# An antibody Fv against a helix-turn-helix protein

The starting design is an antibody Fv that sits across two helical segments and the adjoining loops of its target, a helix-turn-helix type 11 domain-containing protein. None of these binders has been made or tested; structures and binding effects alike are predictions.

Target sequence: MNIVDYIPVGYQNAVTRKQLCILTGLSDRKVRDLIADARRETPIINQQDSKGYYIPDTGSIIDMCALRRYVKQEEHRLKSIGWSLKAARRAAGDE

Starting design: VH: EVKLVESGGDLVKPGGSLKLSCAASGFTFSDYDMSWVRQTPDKRLEWVATIDNSGGSTYYPDSVKGRFTISRDNAKNTLYLQMSSLKSEDTAMYYCARNQFVGMQPMRYWGQGTTVTVSS VL: DIELTQSPSSLTVTAGEKVTMSCKSSQSLYNSEFDKNFLTWYQQKPGQPPKLLIYWASARHSGVPDRFTGSGSGRDFTLTISSVQAEDLAVYYCQNTLNKRPTFGAGTKLELK

In silico complex, binder last:
């Protein structure tokens, strides 16, 4: 199953994870896992405003701004993981 | 890619029977509800039957209920429509369609259709 | 069953014009669980099967140009093409997708002058 087929384009059409469970007939855990996998290939945004998941509409200035904000947030998380990993690698003797 | 290929359309006499098939590929067939939709010569679209992903539930409009039976073989990735007691009003192009959502369905993918003509 | 009335039955327009067509439902198509209207639009070009255009009244299907806009709520729905192209010549059908007994409108035929 490709979860991307169930995730709408455009913020105005966003669906919650509960709604995705209904649409797919899958468990909450499986929907979460499929979204995580799909994010490796497709931007799937959740603005954490209870509206849920959507794929940004490239023809929408508002959606593209949300996409750019999402990219910055993910870059920050990557940097934070890198700092933690650096310390752990040093403690393990990998440096 | 999703692909749906209908077959089995034919010319039949009123009162006759015919079985249509739809071969599905490019997706996990057993995950999706499936439908038959027909287009009559006047270009009107009419939903004919829906079967859920497991084959456990079937739905029909009154116009075909009792005469048509939708079925599926998930091992063969094939959808069927058994038609009996055919009438001239059943003359149409019959499309196989994959429903997009479990239980709530726009028909996202359609085949090319197979023609059924019911004529004396 | 839910009845859908499409108007007009046909339109003849010049390329580049804005086109609006209507679909009216005998019952509300609003689904409170999803907070969406379950009205679907299809495009059918000559000699081809119908293609999904818009679902949930306003969600464009993948690959559909942004000149196509679906709008409306409850019982009254509109499909708008902001600047008609030659390849948009088709019959447009609305469909109730609220329940397990989907019904179609009679279609609106779009032609160029």
């Amino acid at each position: 199953m490709n979860i991307v087929d169930y995730i709408p384009v455009g913020y105005q059409n966003a669906v919650t994870r509960k709604q995705l469970c209904i649409l797919t007939g899958l468990s909450d855990r499986k929907v979460r896992d499929l979204i995580a996998d799909a994010r490796r290939e497709t931007p799937i945004i959740n603005q954490q405003d209870s509206k849920g998941y959507y794929i940004p509409d490239t023809g929408s200035i508002i959606d593209m701004c949300a996409l750019r904000r999402y990219v910055k947030q993910e870059e920050h998380r990557l940097k934070s993981i890198g700092w933690s990993l650096k310390a752990a690698r040093r403690a393990a003797g990998d440096e | 890619e999703v692909k749906l290929v209908e077959s089995g359309g034919d010319l039949v006499k009123p009162g006759g029977s015919l079985k249509l098939s739809c071969a599905a590929s490019g997706f996990t067939f057993s995950d999706y509800d499936m439908s038959w939709v027909r287009q009559t010569p006047d270009k009107r679209l009419e939903w004919v039957a829906t079967i859920d992903n497991s084959g456990g539930s079937t739905y029909y409009p009154d116009s075909v209920k009792g005469r048509f039976t939708i079925s599926r073989d998930n091992a063969k990735n094939t959808l069927y429509l058994q038609m009996s007691s055919l009438k001239s009003e059943d003359t149409a192009m019959y499309y196989c369609a994959r429903n997009q959502f479990v239980g709530m369905q726009p028909m996202r993918y359609w085949g090319q259709g197979t023609t059924v003509t019911v004529s004396s | 069953d839910i009845e859908l009335t499409q108007s007009p039955s046909s339109l003849t327009v010049t390329a580049g014009e804005k086109v609006t067509m209507s679909c009216k439902s005998s019952q509300s198509l609003y689904n409170s669980e999803f907070d969406k209207n379950f009205l679907t639009w299809y495009q059918q070009k000559p000699g081809q099967p119908p293609k999904l255009l818009i679902y949930w009244a306003s969600a464009r299907h993948s690959g559909v140009p942004d000149r196509f806009t679906g709008s409306g709520s409850g019982r009254d729905f509109t499909l708008t093409i902001s600047s008609v192209q030659a390849e948009d010549l088709a019959v447009y059908y609305c469909q109730n997708t609220l329940n397990k007994r989907p019904t179609f409108g009679a279609g609106t035929k779009l032609e160029l002058k």

Numbering is sequential along each chain and follows no antibody scheme. In CDR-H3, heavy-chain Phe101 lies against target Tyr6 and Leu23, and heavy-chain Val102 forms a hydrogen bond with Leu23, backbone to backbone. Heavy-chain Gln100 and Arg108 engage target Asp5. Light-chain Phe34 covers target Gln19, Ile22 and Leu23, light-chain Trp56 rests on target Pro8, Val15 and Leu23, and light-chain Arg60 pairs with target Asp57.

Each candidate is built from, and compared with, the template, meaning the best design so far.

## CDR-H3 and the light-chain contacts

Under heavy-chain R98K/F101G with light-chain Y55Q, predicted affinity moves downward. Glycine gives up the ring that lay against target Tyr6 and Leu23. Heavy-chain Lys98 only grazes target Asp5, as the arginine did, and light-chain framework position 55 loses a faint contact with target Pro8. Lost hydrophobic packing is the likeliest cause, although no substitution is isolated.

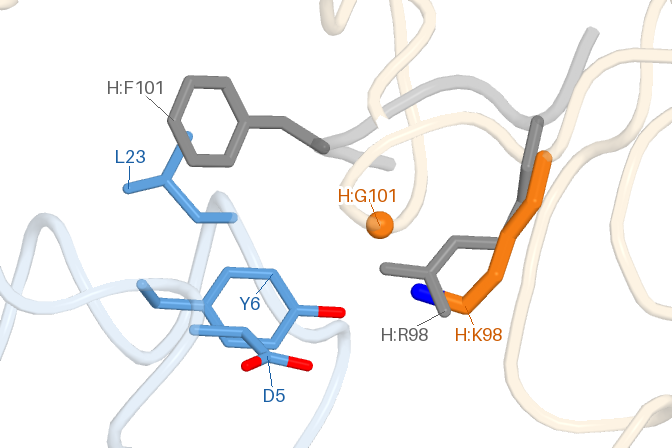
Heavy-chain F101G and R98K beside target Asp5, Tyr6 and Leu23, with old side chains gray, new ones orange and target residues blue. In every panel, a dashed line is a polar contact in that particular model; some don't hold up in repeat predictions, and the text doesn't count them.

With light-chain E33Y/Y55D, modelled target engagement is greatly reduced relative to the template. Light-chain Tyr33 keeps the backbone hydrogen bond to target Gln19 and adds packing on Gln19 and Ile22, while light-chain Asp55 makes no lasting contact. Elsewhere, despite some new contacts, heavy-chain Phe101 loses its packing on target Tyr6 and heavy-chain Val102 its backbone bond to target Leu23. The pair may unsettle the seating of CDR-H3.

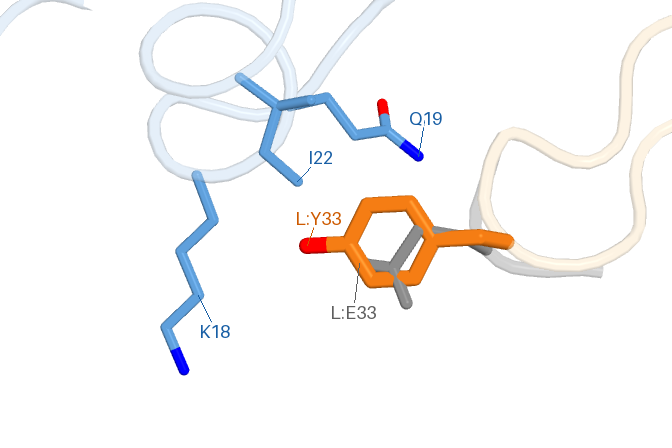
Light-chain E33Y with target Lys18, Gln19 and Ile22.

Per the model, heavy-chain R98H with light-chain K36Y probably lowers affinity sharply. In the template, light-chain Lys36 donates hydrogen bonds to the backbone of target Asn13 and Ala14, a role that a rigid phenol would struggle to copy. Heavy-chain Arg98 hardly reaches target Asp5. The candidate cannot be placed reliably on the target, so any explanation rests on the old contacts.

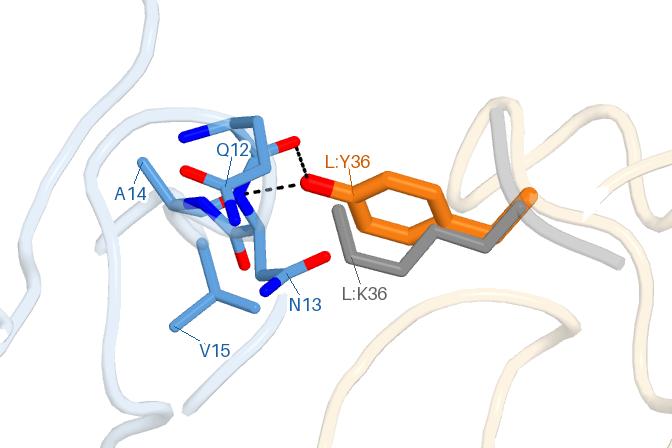
Light-chain K36Y with target Gln12, Asn13, Ala14 and Val15.

For heavy-chain F101M with light-chain W56Y/A59H, the predicted consequence for complex formation is a large loss. Two aromatic contacts with target Leu23 change at once, and a histidine replaces the small alanine against target Asn13. Poorer packing and crowding are both plausible, but no dependable structure emerges to distinguish them. The starting design remains the template.

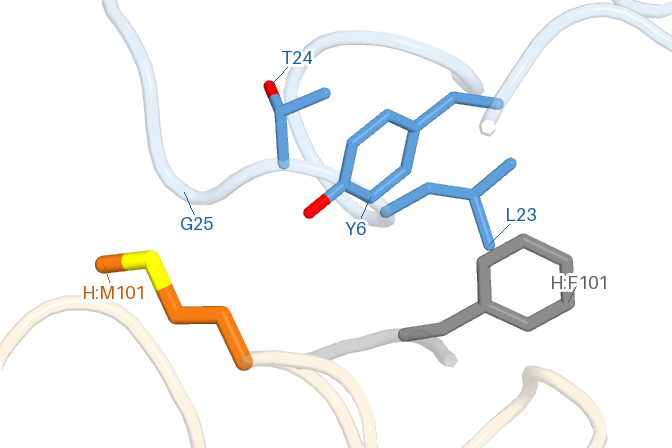
Heavy-chain F101M, laid onto the template's pose, with target Tyr6, Leu23, Thr24 and Gly25.

## The heavy-chain loops and the target's N-terminus

Under heavy-chain Y32F/R108Y, computed affinity hardly moves, and the template stays. Position 32 is marginal with either ring, but position 108 surrenders a salt bridge and a hydrogen bond to target Asp5. Such polar contacts may be worth little when water competes for them, or new contacts between heavy-chain Gln100 and target Tyr6 may compensate.

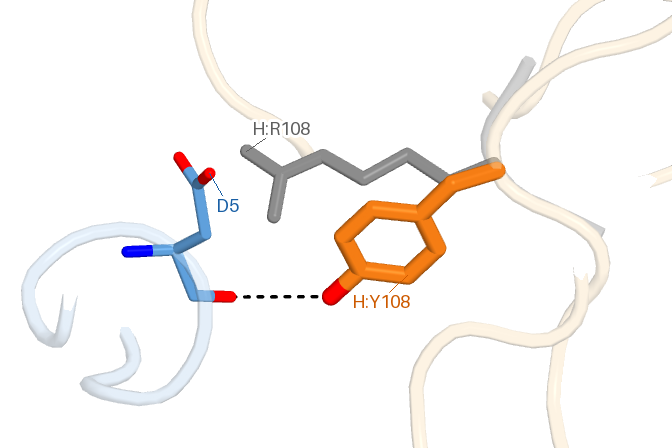
Heavy-chain R108Y with target Asp5.

With heavy-chain D52N/Q100M/V102H, predicted engagement is improved relative to the template. Heavy-chain His102 preserves the backbone bond to target Leu23, while its packing shifts from Leu23 and Thr24 to Thr24 and Gly25. A flat, polar ring may suit this helix end better than valine does. Heavy-chain Met100 forfeits the glutamine's hydrogen bond to target Asp5, and position 52 stays off the interface. Heavy-chain Asp31 and Tyr32 gain hydrogen bonds to target Met1 and Asp5 respectively, as light-chain Ser58 loses its bond to target Asn13. Credit cannot be divided, and all three substitutions enter the template.

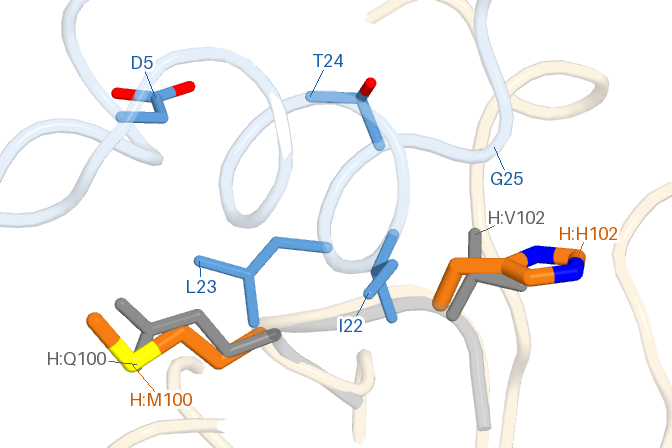
Heavy-chain V102H and Q100M with target Asp5, Ile22, Leu23, Thr24 and Gly25.

According to the model, heavy-chain D31Y/M100F probably weakens binding severely. Tyrosine displaces the aspartate that rests on target Met1 and hydrogen-bonds to its backbone, and phenylalanine replaces a flexible methionine near target Asp5 and Tyr6. Two rings may be too bulky here, although the complex is too uncertain to show it.

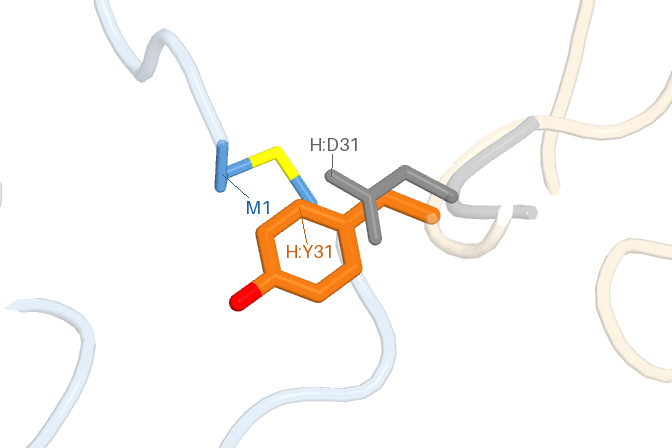
Heavy-chain D31Y with target Met1.

## The light-chain loops and the edge near target Asp5

For light-chain S58R, the expected consequence for complex formation is a gain. The serine in CDR-L2 only brushes target Asn13, whereas the longer arginine lies against target Gln12. That added reach seems to outweigh a new, close approach of like charges between light-chain Asp66 and target Asp57. The substitution is carried into the template.

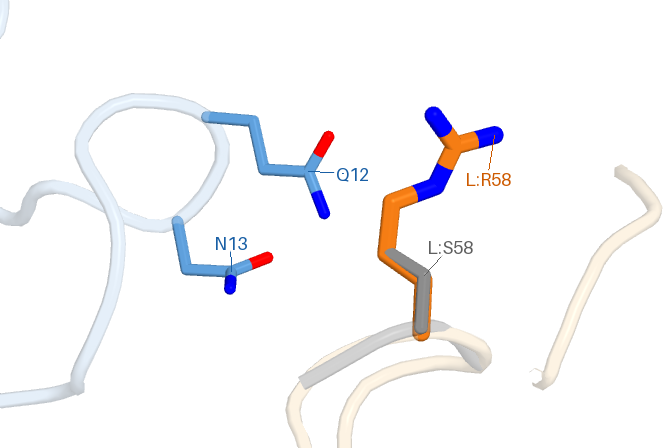
Light-chain S58R with target Gln12 and Asn13.

Under heavy-chain F101Y with light-chain F34Y, predicted affinity falls steeply. Each ring gains only a hydroxyl. Heavy-chain Tyr101 still meets target Tyr6 and Leu23, but light-chain Tyr34 and its neighbour Glu33 both lose their packing on target Ile22. This nonpolar patch may accommodate hydroxyls poorly, though either substitution could be responsible.

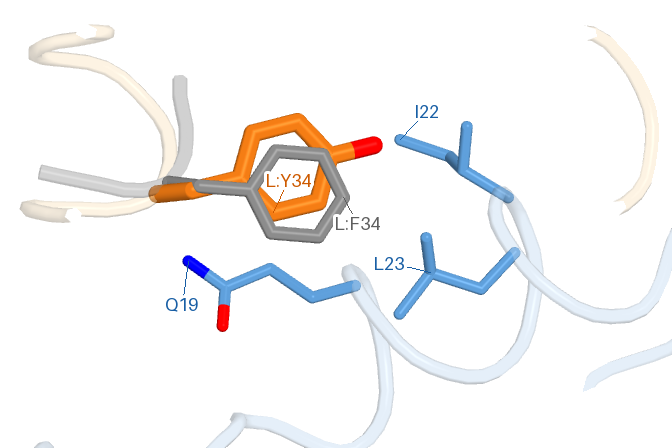
Light-chain F34Y with target Gln19, Ile22 and Leu23.

With heavy-chain Y32L/R108S, modelled engagement is comparable to that of the template, which is retained. Leucine is peripheral like the tyrosine before it, and serine abandons all of the arginine's contacts with target Asp5. Again the salt bridge appears dispensable.

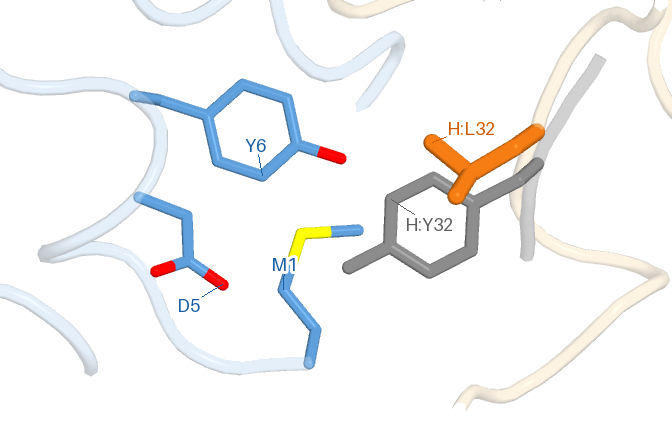
Heavy-chain Y32L with target Met1, Asp5 and Tyr6.

Per the model, light-chain F34A probably lowers affinity by a wide margin. Alanine makes a backbone hydrogen bond to target Gln19 but cannot cover Gln19, Ile22 and Leu23 as the ring does. Light-chain Glu33 also loses its hold on target Gln19 and Ile22. This single substitution suggests that the phenylalanine both supplies hydrophobic contact and positions CDR-L1.

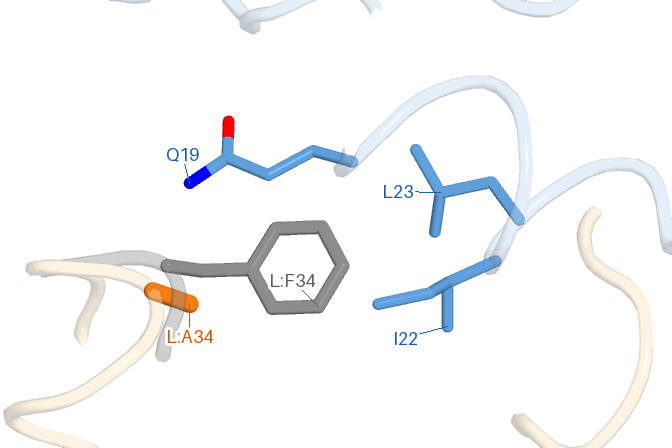
Light-chain F34A with target Gln19, Ile22 and Leu23.

For heavy-chain Y32L/M100Y with light-chain F34L, the computed result for complex formation is a loss. Light-chain Leu34 still reaches target Gln19, Ile22 and Leu23, while the two heavy-chain positions make little or no contact. Leucine may be a partial stand-in for phenylalanine, which would fit a milder loss than with alanine, but the accompanying substitutions blur the comparison.

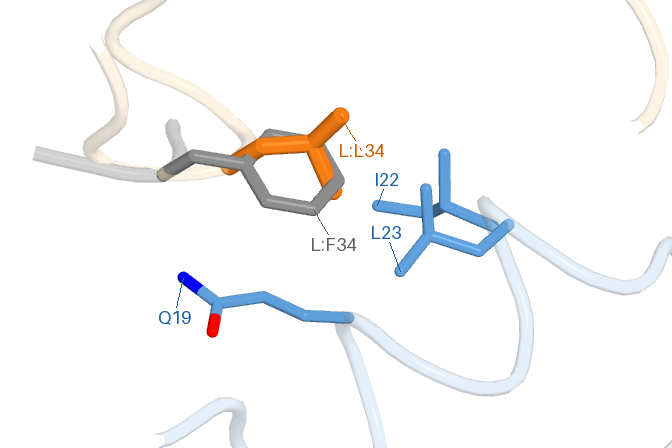
Light-chain F34L with target Gln19, Ile22 and Leu23.

## Around target Ile22 and Leu23

Under heavy-chain M104F, predicted affinity is essentially unchanged. The methionine in CDR-H3 skims target Ile22 and Leu23, and the phenylalanine finds no persistent contact, so little is lost or added. The template keeps its methionine.

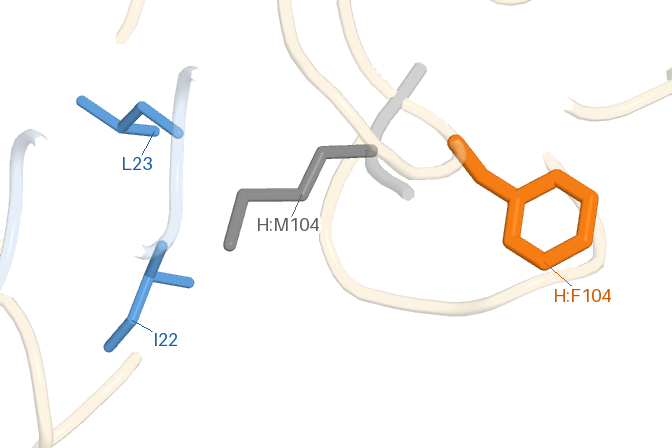
Heavy-chain M104F with target Ile22 and Leu23.

With light-chain F34N/Y55W, expected engagement drops far below that of the template. A small polar amide replaces the ring on target Gln19, Ile22 and Leu23, and a larger ring enters the framework near target Pro8. No trustworthy binding geometry results. Removing the phenylalanine could be explanation enough, though the tryptophan may contribute.

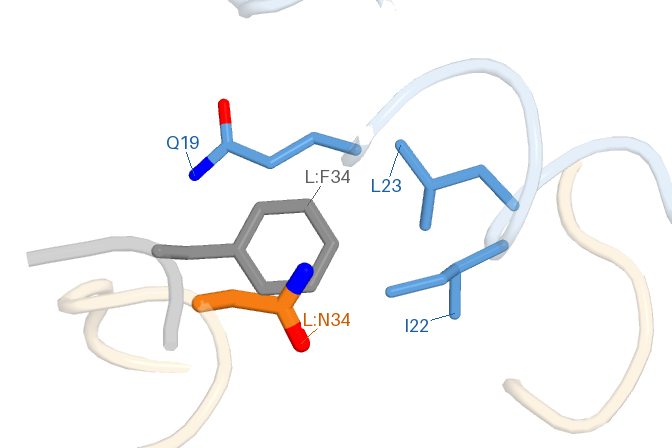
Light-chain F34N with target Gln19, Ile22 and Leu23.

By the model's account, heavy-chain M104F/P106E probably boosts affinity. Heavy-chain Phe104 now settles against target Ile22 and Leu23, while position 106 has no stable target contact as either proline or glutamate. Since M104F alone is neutral, P106E makes the difference on this background. Removing the proline may free CDR-H3 to present the ring, although P106E is never examined alone. Both substitutions are kept.

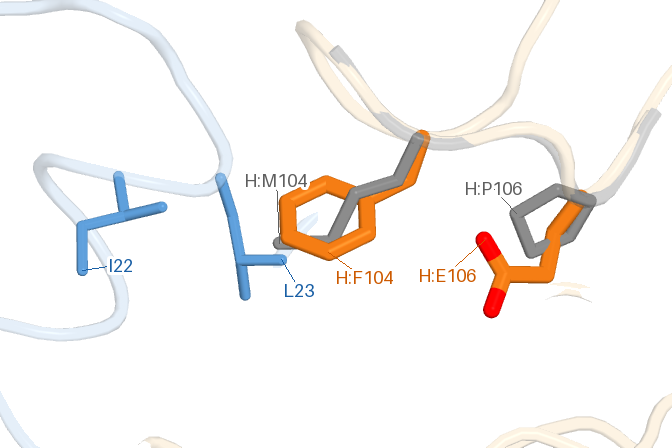
Heavy-chain M104F/P106E with target Ile22 and Leu23.

## The whole interface

The best design overall carries heavy-chain D52N/Q100M/V102H/M104F/P106E and light-chain S58R. It is predicted to bind far better than the starting design, and its interface is modelled with confidence.

Final design: VH: EVKLVESGGDLVKPGGSLKLSCAASGFTFSDYDMSWVRQTPDKRLEWVATINNSGGSTYYPDSVKGRFTISRDNAKNTLYLQMSSLKSEDTAMYYCARNMFHGFQEMRYWGQGTTVTVSS VL: DIELTQSPSSLTVTAGEKVTMSCKSSQSLYNSEFDKNFLTWYQQKPGQPPKLLIYWARARHSGVPDRFTGSGSGRDFTLTISSVQAEDLAVYYCQNTLNKRPTFGAGTKLELK

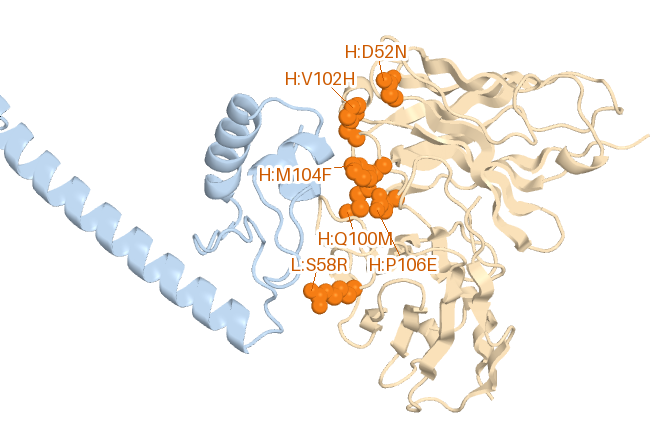
The whole final complex, with the target pale blue, the binder pale orange and side chains that differ from the start as orange spheres.

The predictions favor an aromatic enclosure around target Ile22 and Leu23, built from light-chain Phe34 and Trp56 and heavy-chain Phe101 and Phe104, the last accompanied by heavy-chain Glu106. The evidence is firmest for phenylalanine at light-chain 34; heavy-chain 101 and light-chain 56 are varied only in combinations. At the rim, the favored design has a long arginine at light-chain 58 reaching target Gln12, and a histidine at heavy-chain 102 that keeps the backbone bond to target Leu23. It also retains the polar contacts of light-chain Lys36 and Arg60 and heavy-chain Asp31. Heavy-chain 32 and 108 appear tolerant of change.

The predictions argue against shrinking the central rings or making them more polar. More tentatively, because these substitutions never come alone, they disfavor tyrosine at heavy-chain 31 or light-chain 36, and any of the replacements tried for heavy-chain Arg98 or light-chain Tyr55.